Client: What is the target, and where does the antibody meet it?

Consultant: It is a muconolactone isomerase domain-containing protein from Actinomycetes. The site is a mostly helical stretch toward the start of its sequence.

Client: Here is the target: MRMMLKAQLDTPTATKGIQDGSLPSQLQSVLETLKPEAAYFGPGGGARTCYLVFDMADPSQLPKISEPFFALNANVEIFPVMDQTDLQKGLSSLTG

And the starting antibody Fv: VH: QVQLQQSGPDVVRPGVSVKISCKGSGYTFTDYNTHWVKQSHAKSLEWIGVINPELGTTKYNQKFKGKAAITVDKSSSTAYLELARLTSEDSAIYYCASKGILGGSPYWGQGTSVTVSS VL: DIVLTQSPATLSVTPGDSVSLSCRASQTIYEGLHWYQQKSHESPRLLIKYAEHLASGIPSRFSGSGSGTDFTLSINSVETEDFGMYFCQQHYTYPWTFGAGTKLELK

Modelled complex:
Amino acid sequence: MRMMLKAQLDTPTATKGIQDGSLPSQLQSVLETLKPEAAYFGPGGGARTCYLVFDMADPSQLPKISEPFFALNANVEIFPVMDQTDLQKGLSSLTG
Amino acid sequence: QVQLQQSGPDVVRPGVSVKISCKGSGYTFTDYNTHWVKQSHAKSLEWIGVINPELGTTKYNQKFKGKAAITVDKSSSTAYLELARLTSEDSAIYYCASKGILGGSPYWGQGTSVTVSS
Amino acid sequence: DIVLTQSPATLSVTPGDSVSLSCRASQTIYEGLHWYQQKSHESPRLLIKYAEHLASGIPSRFSGSGSGTDFTLSINSVETEDFGMYFCQQHYTYPWTFGAGTKLELK
Repeated sequence: MRMMLKAQLDTPTATKGIQDGSLPSQLQSVLETLKPEAAYFGPGGGARTCYLVFDMADPSQLPKISEPFFALNANVEIFPVMDQTDLQKGLSSLTG
Repeated sequence: QVQLQQSGPDVVRPGVSVKISCKGSGYTFTDYNTHWVKQSHAKSLEWIGVINPELGTTKYNQKFKGKAAITVDKSSSTAYLELARLTSEDSAIYYCASKGILGGSPYWGQGTSVTVSS
Repeated sequence: DIVLTQSPATLSVTPGDSVSLSCRASQTIYEGLHWYQQKSHESPRLLIKYAEHLASGIPSRFSGSGSGTDFTLSINSVETEDFGMYFCQQHYTYPWTFGAGTKLELK
């Protein structure tokens, strides 16, 4: 299932993690494990925010996916999303 | 092909300085941090420090502050390690290692032997 | 500084044996650990990245596991080319630190 993870990082924690190397290390580990189809980084709502689009085969993956961000005191949202092809398929089932 | 090519071995007298080069190829040099590692004859590995080649910013292991200086020349994709006021304790193999800022595998140079001899 | 403790210091085996090497961190490093092999007069060779991910070109008889403070490198059916030194390295926080190594040698 195609999922979006949105993580808004705690600014003091993220700043410390940049200085001591732990934020790059944690992000690199997540990217190596998750292998997302897309990843975006930028300021959002006044804080460093990342957006990861990935495939989640089973809900039991949630703790492993989420924990690196919770360890950074991030505000985490994870929800299903569609790409353009997914949306076309979904709309076709409604118009039949 | 990622390659890190280091300069050749040096035999020097105590009290002088040496400058080791590490030329990177097969990757975008500014997308990778360059690290330096010392391996003494006792086989121990010690991290010296790192440079971000885009910003020129460095961090050093406290043990090597005042001994080591890390610099970069972006135009030649080359990082440098300068070691000052050499003593016999500085005799070691020195490695550069390149690690992507956003992940991936670290890549190692072939090592540069420095021998401090009177 | 984060101390990495490797055990055993030396492991004597016969080709075909399966072995496990231990690395323990003095504080949590999450998955911020690499495993290296180093043979005499060579640079370190990356085996396992981020605790459990096999590096490119490394045989599948090598595997890594662990998270937090306790990490294991496993070699299934040791081959003669596997003898040498094995180091763990934490890259979670500066300064990077290395274990003292485990020597894998012929019995």

Consultant: Numbering runs sequentially along each chain, and I mark antibody residues as heavy or light. All structures and binding effects here are computed estimates that still need experimental confirmation.

Client: Summarise the binding consequence of light histidine 53 to valine.

Consultant: Reduced binding is predicted. In CDR-L2, the histidine packs against target Glu32 and Thr33 and hydrogen bonds to the threonine. The variant has no reliable pose, but valine is shorter and its side chain cannot make that bond.

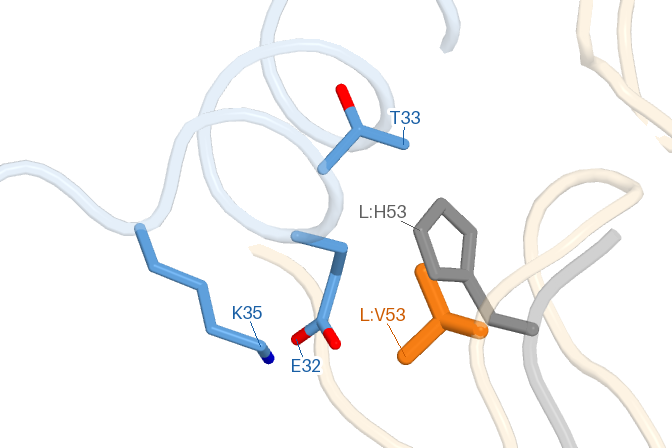
Light histidine 53 to valine near target Glu32 and Thr33, with the old side chain gray, the new one orange and target residues blue. Each close-up shows one of several predicted models, with close polar atoms joined by dashes; a bond that most other predictions lack is treated as absent in the text.

Client: Would light tyrosine 50 to arginine give me a better binder?

Consultant: No, a far worse one is predicted. This CDR-L2 tyrosine lies against target Gln28, Ser29 and Glu32 and hydrogen bonds to Gln28. The variant cannot be placed with confidence. A positive charge might seem to suit Glu32, but presumably it cannot replace the ring's broad, flat contact.

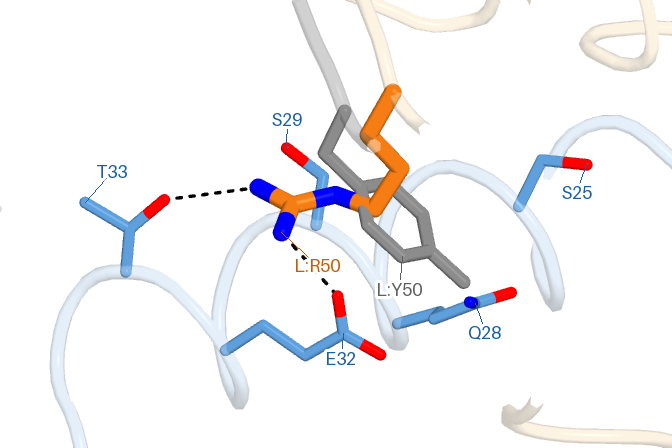
Light tyrosine 50 to arginine, beside target Gln28, Ser29 and Glu32.

Client: Is light tyrosine 94 to asparagine a weaker or stronger partner?

Consultant: Much weaker in the prediction, with no dependable pose. The tyrosine, in CDR-L3, makes a backbone-to-backbone hydrogen bond with target Asp20 and rests on Asp20 and Gly21. Asparagine has the same backbone, so the ring's packing probably helps hold the loop there.

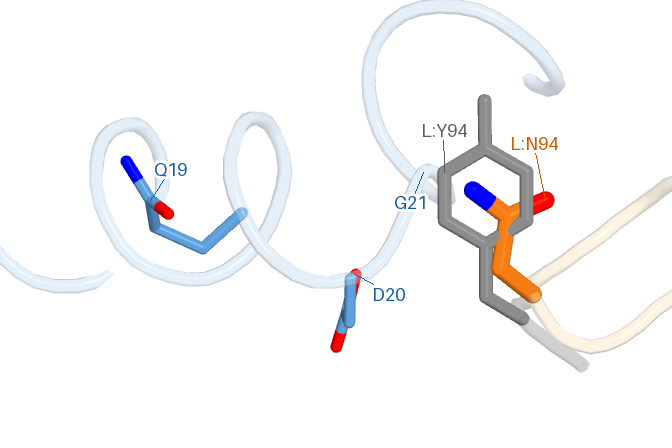
Light tyrosine 94 to asparagine, laid onto the earlier pose, with target Gln19, Asp20 and Gly21.

Client: Determine whether binding rises after light tyrosine 30 to arginine.

Consultant: No, it is predicted to fall. This CDR-L1 ring packs on target Gln26 and Ala71. The variant's pose is uncertain, so the cause is unclear, and the starting design remains the current lead.

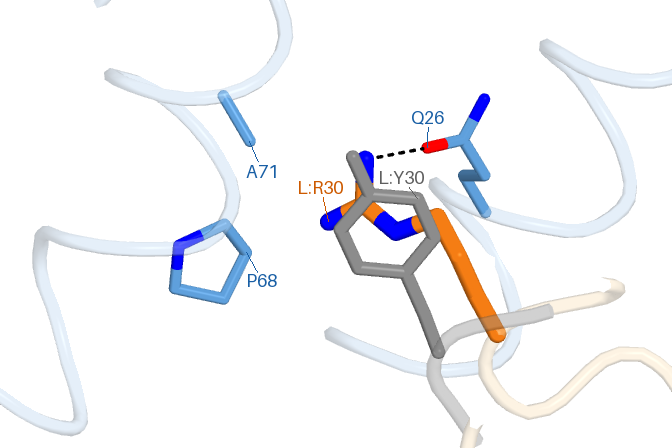
Light tyrosine 30 to arginine, near target Gln26, Pro68 and Ala71.

Client: What happens with heavy isoleucine 101 to valine plus light threonine 93 to arginine?

Consultant: Predicted binding goes up, making this the current lead. Heavy 101, in CDR-H3, keeps its backbone hydrogen bond to target Gln28. Light 93, in CDR-L3, trades a hydrogen bond to the backbone of target Asp20 for packing and a salt bridge with that residue. Pairing opposite charges is a plausible benefit, though neither substitution is tested alone.

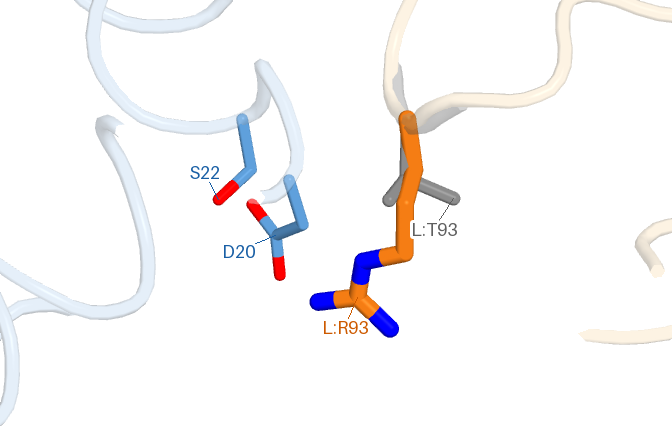
Light threonine 93 to arginine, with target Asp20 and Ser22.

Client: How should light tyrosine 30 to leucine rank against the current lead?

Consultant: Below it in predicted binding. In this lead the tyrosine only grazes target Gln26 and Ala71, whereas leucine packs on Gln26. The contacts do not explain the drop.

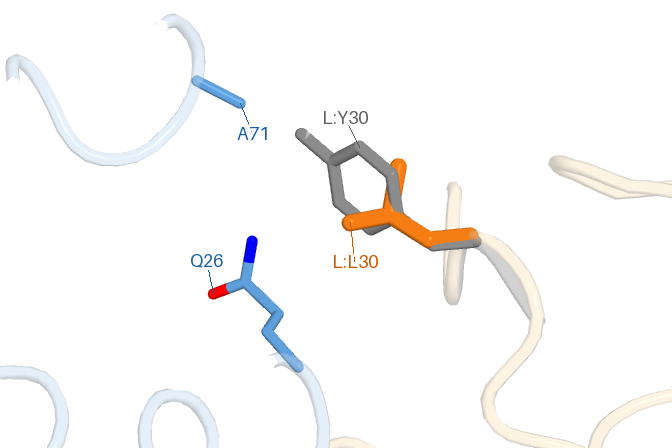
Light tyrosine 30 to leucine, with target Gln26 and Ala71.

Client: Summarise the effect of heavy leucine 102 to isoleucine.

Consultant: Essentially unaltered binding is predicted, so leucine stays. This CDR-H3 residue brushes target Gln28 and Leu31, while isoleucine packs on Pro24 and Leu27. Two hydrophobic side chains of equal size seem to serve about equally well.

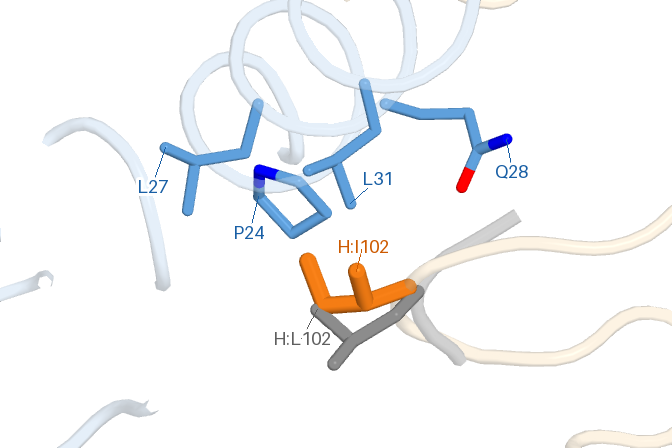
Heavy leucine 102 to isoleucine, among target Pro24, Leu27, Gln28 and Leu31.

Client: Would ordering light tyrosine 30 to isoleucine with light arginine 93 to histidine give me a better binder?

Consultant: No, the prediction is far worse, with no trustworthy pose. The pair replaces a ring that skims target Gln26 and Ala71 and an arginine that pairs with Asp20. Histidine is shorter and mostly neutral, so it is unlikely to keep the salt bridge, but either substitution could contribute.

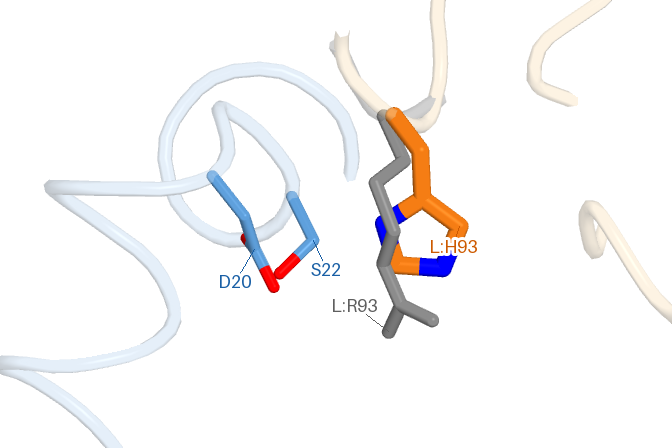
Light arginine 93 to histidine, laid onto the earlier pose, with target Asp20 and Ser22.

Client: Is light tyrosine 30 to threonine with light histidine 53 to asparagine weaker or stronger?

Consultant: Weaker, the modelling suggests. Light Thr30 keeps faint contact with target Gln26 but loses Ala71, and light Asn53 packs on Glu32 but loses Thr33. Both smaller side chains cover less of the target, and their effects cannot be separated.

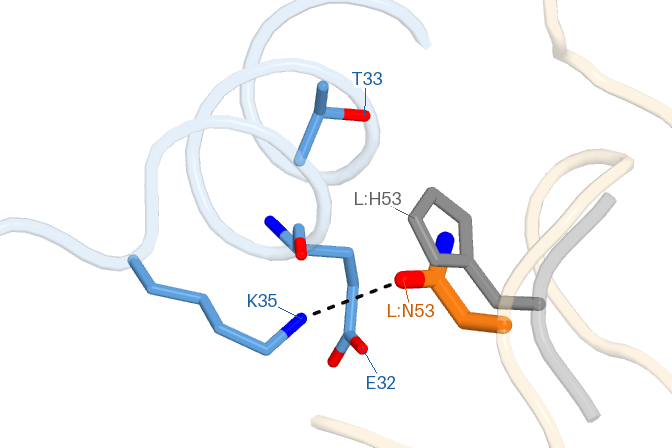
Light histidine 53 to asparagine, with target Glu32, Thr33 and Lys35.

Client: Does binding rise after light tyrosine 92 to tryptophan?

Consultant: No, predicted binding falls sharply. This CDR-L3 tyrosine packs on target Ser22 and Gln26, and its backbone hydrogen bonds to that of Ser22. No convincing pose emerges for tryptophan, whose larger ring may not fit. Being aromatic is apparently not enough.

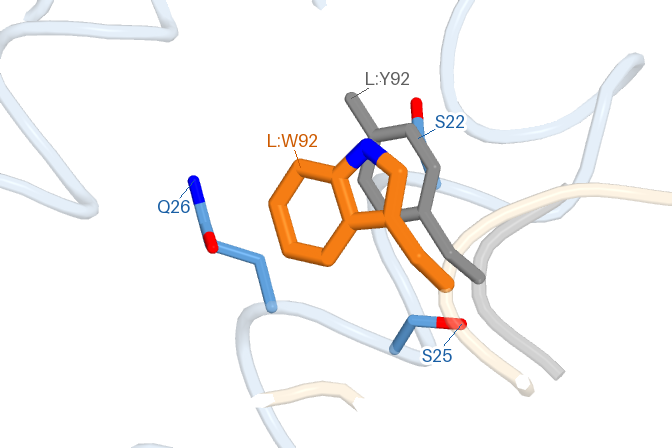
Light tyrosine 92 to tryptophan, with target Ser22, Ser25 and Gln26.

Client: What happens to binding with light tyrosine 30 to glycine?

Consultant: It is expected to go down. The ring's faint contacts with target Gln26 and Ala71 disappear, and a new hydrogen bond from light Glu31 to target Ser29 does not make up the difference. The tyrosine may also help shape its loop.

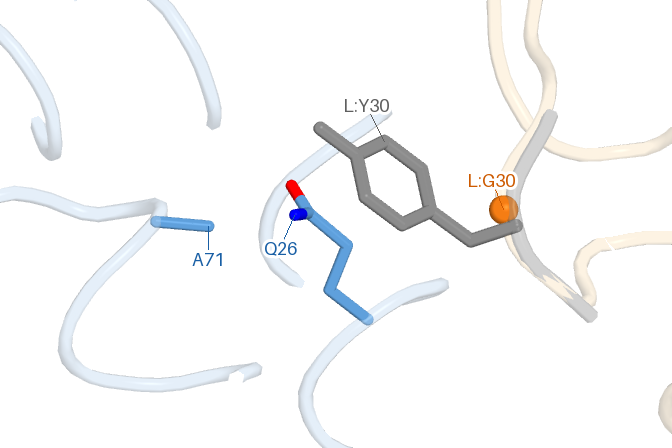
Light tyrosine 30 to glycine, near target Gln26 and Ala71.

Client: Where does heavy valine 101 to isoleucine, together with light tyrosine 30 to glycine, rank?

Consultant: Below the current lead, by prediction. The glycine again loses contact, and light Glu31 again bonds to target Ser29. Hydrogen bonds to target Gln28 are also lost, from the heavy 101 backbone and heavy Lys99. Since the glycine is unfavorable alone, the isoleucine cannot be assigned the blame.

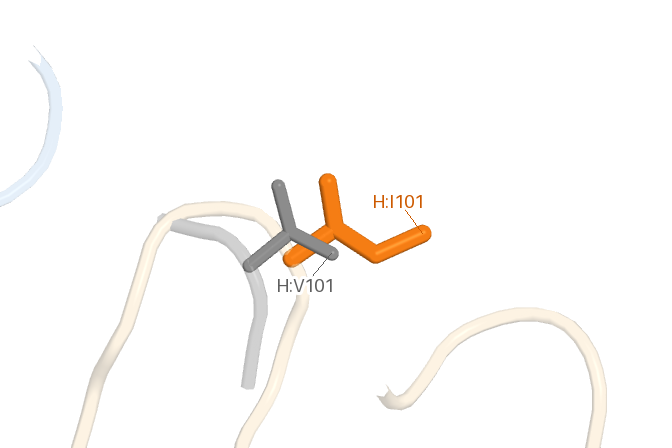
Heavy valine 101 to isoleucine, with no target residue close enough to be drawn.

Client: Summarise the consequence of heavy glycine 100 to asparagine with light tyrosine 30 to arginine.

Consultant: Predicted binding is about unchanged, so neither is kept. Heavy 100, in CDR-H3, only brushes target Gln28 either way, while light Arg30 packs on and hydrogen bonds to Gln26. That arginine fares worse alone in the starting design, so its effect may depend on the other substitutions present.

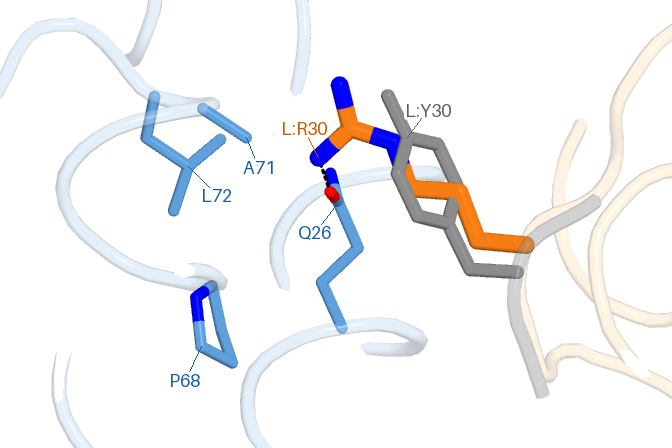
Light tyrosine 30 to arginine, with target Gln26, Pro68, Ala71 and Leu72.

Client: Would light histidine 91 to glutamine give me a better binder?

Consultant: Yes, a better one is predicted, and it becomes the current lead. This CDR-L3 position gives up its backbone hydrogen bond to target Ser25 and only skims Gly21 and Ser25, but light Tyr50 now packs on Ser25. The direct contacts do not explain the gain; perhaps removing the ring lets neighbors settle closer.

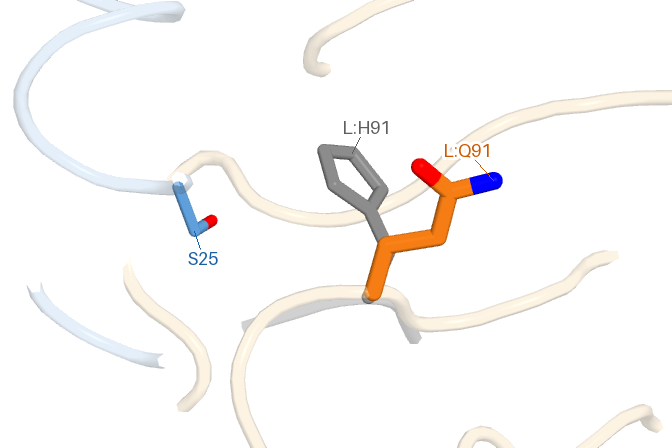
Light histidine 91 to glutamine, beside target Ser25.

Client: Is heavy leucine 102 to glutamate with light glycine 32 to valine a weaker or stronger partner?

Consultant: Weaker, according to the prediction. The leucine packs on target Gln28 in this lead, whereas glutamate finds no stable contact. In CDR-L1, light Val32 presses on target Ser25, which the glycine only grazed, and light Tyr50 loses its packing there. Charge in a hydrophobic position or crowding at Ser25 could be responsible.

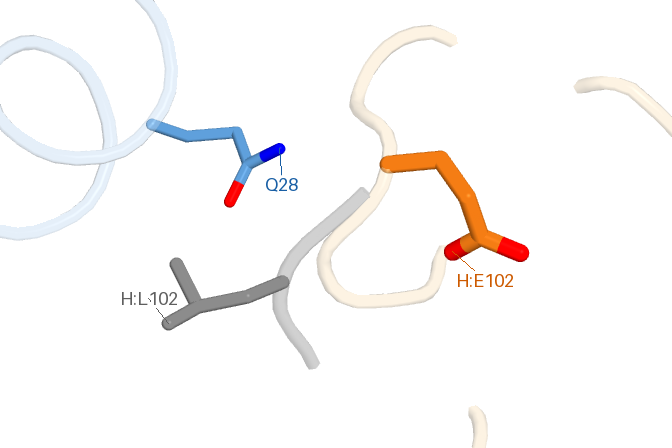
Heavy leucine 102 to glutamate, with the old binder laid onto the new pose, near target Gln28.

Client: Determine whether binding rises after light glutamate 31 to aspartate.

Consultant: No, the computed binding falls. The shorter CDR-L1 side chain turns a marginal contact with target Ser29 into a hydrogen bond, but light Tyr50 again loses its packing on Ser25. That packing may be worth more than the added bond.

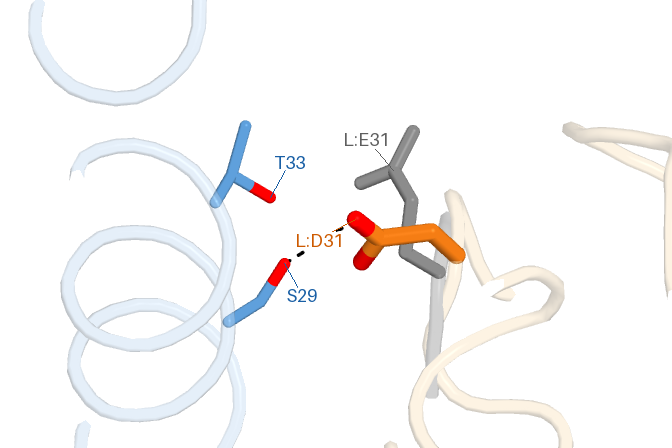
Light glutamate 31 to aspartate, with target Ser29 and Thr33.

Client: What happens with light tyrosine 92 to asparagine plus light tyrosine 94 to asparagine?

Consultant: Predicted binding drops steeply, and the pose is unresolved. The variant removes the rings covering target Asp20, Gly21, Ser22 and Gln26. The substitution at light 94 is already very costly alone in the starting design, so this says little about light 92.

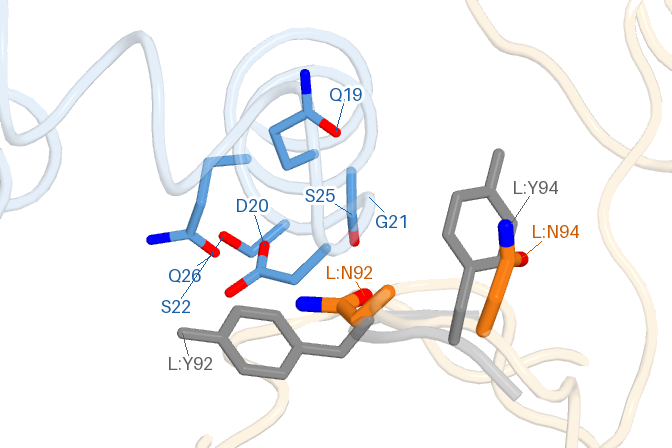
Light tyrosine 92 to asparagine and tyrosine 94 to asparagine, laid onto the earlier pose, with target Asp20, Gly21, Ser22 and Gln26.

Client: How should heavy glycine 103 to lysine with light glutamine 91 to asparagine be ranked?

Consultant: Above the current lead in predicted binding, so both are kept. Light Asn91 hydrogen bonds to target Ser25 through its backbone and its side chain, suggesting that the shorter amide fits well. Heavy 103, in CDR-H3, still only brushes target Gln28. Nearby, heavy Leu102 gains packing on target Leu27 and Phe41, and the heavy Gly104 backbone bonds to Gln28. Neither substitution can take sole credit.

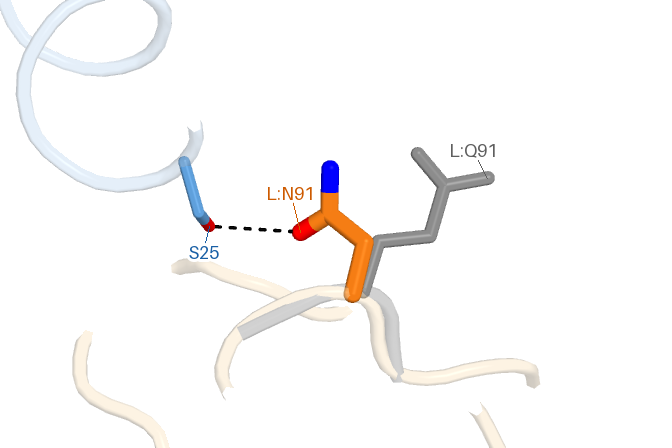
Light glutamine 91 to asparagine, beside target Ser25.

Client: Which design is best overall?

Consultant: That last variant, predicted to bind far better than the start, with moderate confidence in its interface. It carries heavy isoleucine 101 to valine, heavy glycine 103 to lysine, light histidine 91 to asparagine and light threonine 93 to arginine.

Its sequence is: VH: QVQLQQSGPDVVRPGVSVKISCKGSGYTFTDYNTHWVKQSHAKSLEWIGVINPELGTTKYNQKFKGKAAITVDKSSSTAYLELARLTSEDSAIYYCASKGVLKGSPYWGQGTSVTVSS VL: DIVLTQSPATLSVTPGDSVSLSCRASQTIYEGLHWYQQKSHESPRLLIKYAEHLASGIPSRFSGSGSGTDFTLSINSVETEDFGMYFCQQNYRYPWTFGAGTKLELK

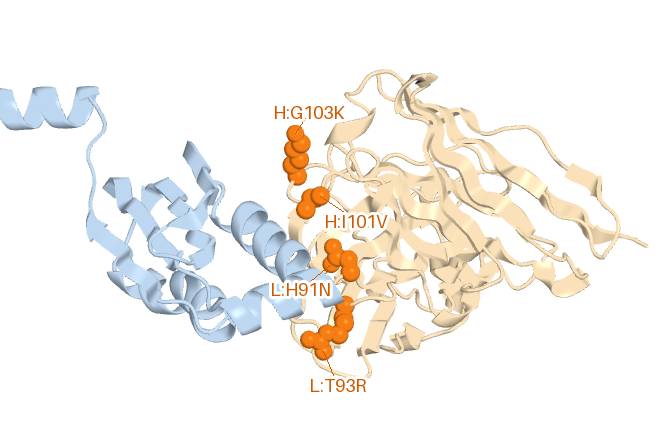
The final complex, with the target pale blue, the binder pale orange and side chains that differ from the start as orange spheres.

Client: So what does this target want from a binder?

Consultant: The predictions favor tyrosines at light 50, 92 and 94, covering the target from Asp20 to Glu32. Between the CDR-L3 tyrosines they favor arginine at light 93, facing target Asp20, and just before them an amide at light 91, facing Ser25. Histidine at light 53 suits target Glu32 and Thr33, and no replacement improves on light Tyr30.

On the heavy chain, they favor leucine or isoleucine at 102, against the hydrophobic patch around target Pro24 and Leu27. The final model also has heavy Val101 on target Pro24, heavy Lys99 and Gly104 bonding to Gln28, heavy Lys59 bonding to the Gln19 backbone, and light Lys49 pairing with Glu32, though none of these is tested in isolation.

The predictions argue against replacing the three central tyrosines, shrinking light 53, or disturbing how light Tyr50 sits on target Ser25. Glutamate at heavy 102 and added bulk at light 32 are suspect, but tested only together. An extra hydrogen bond is not favored when it comes at the cost of packing.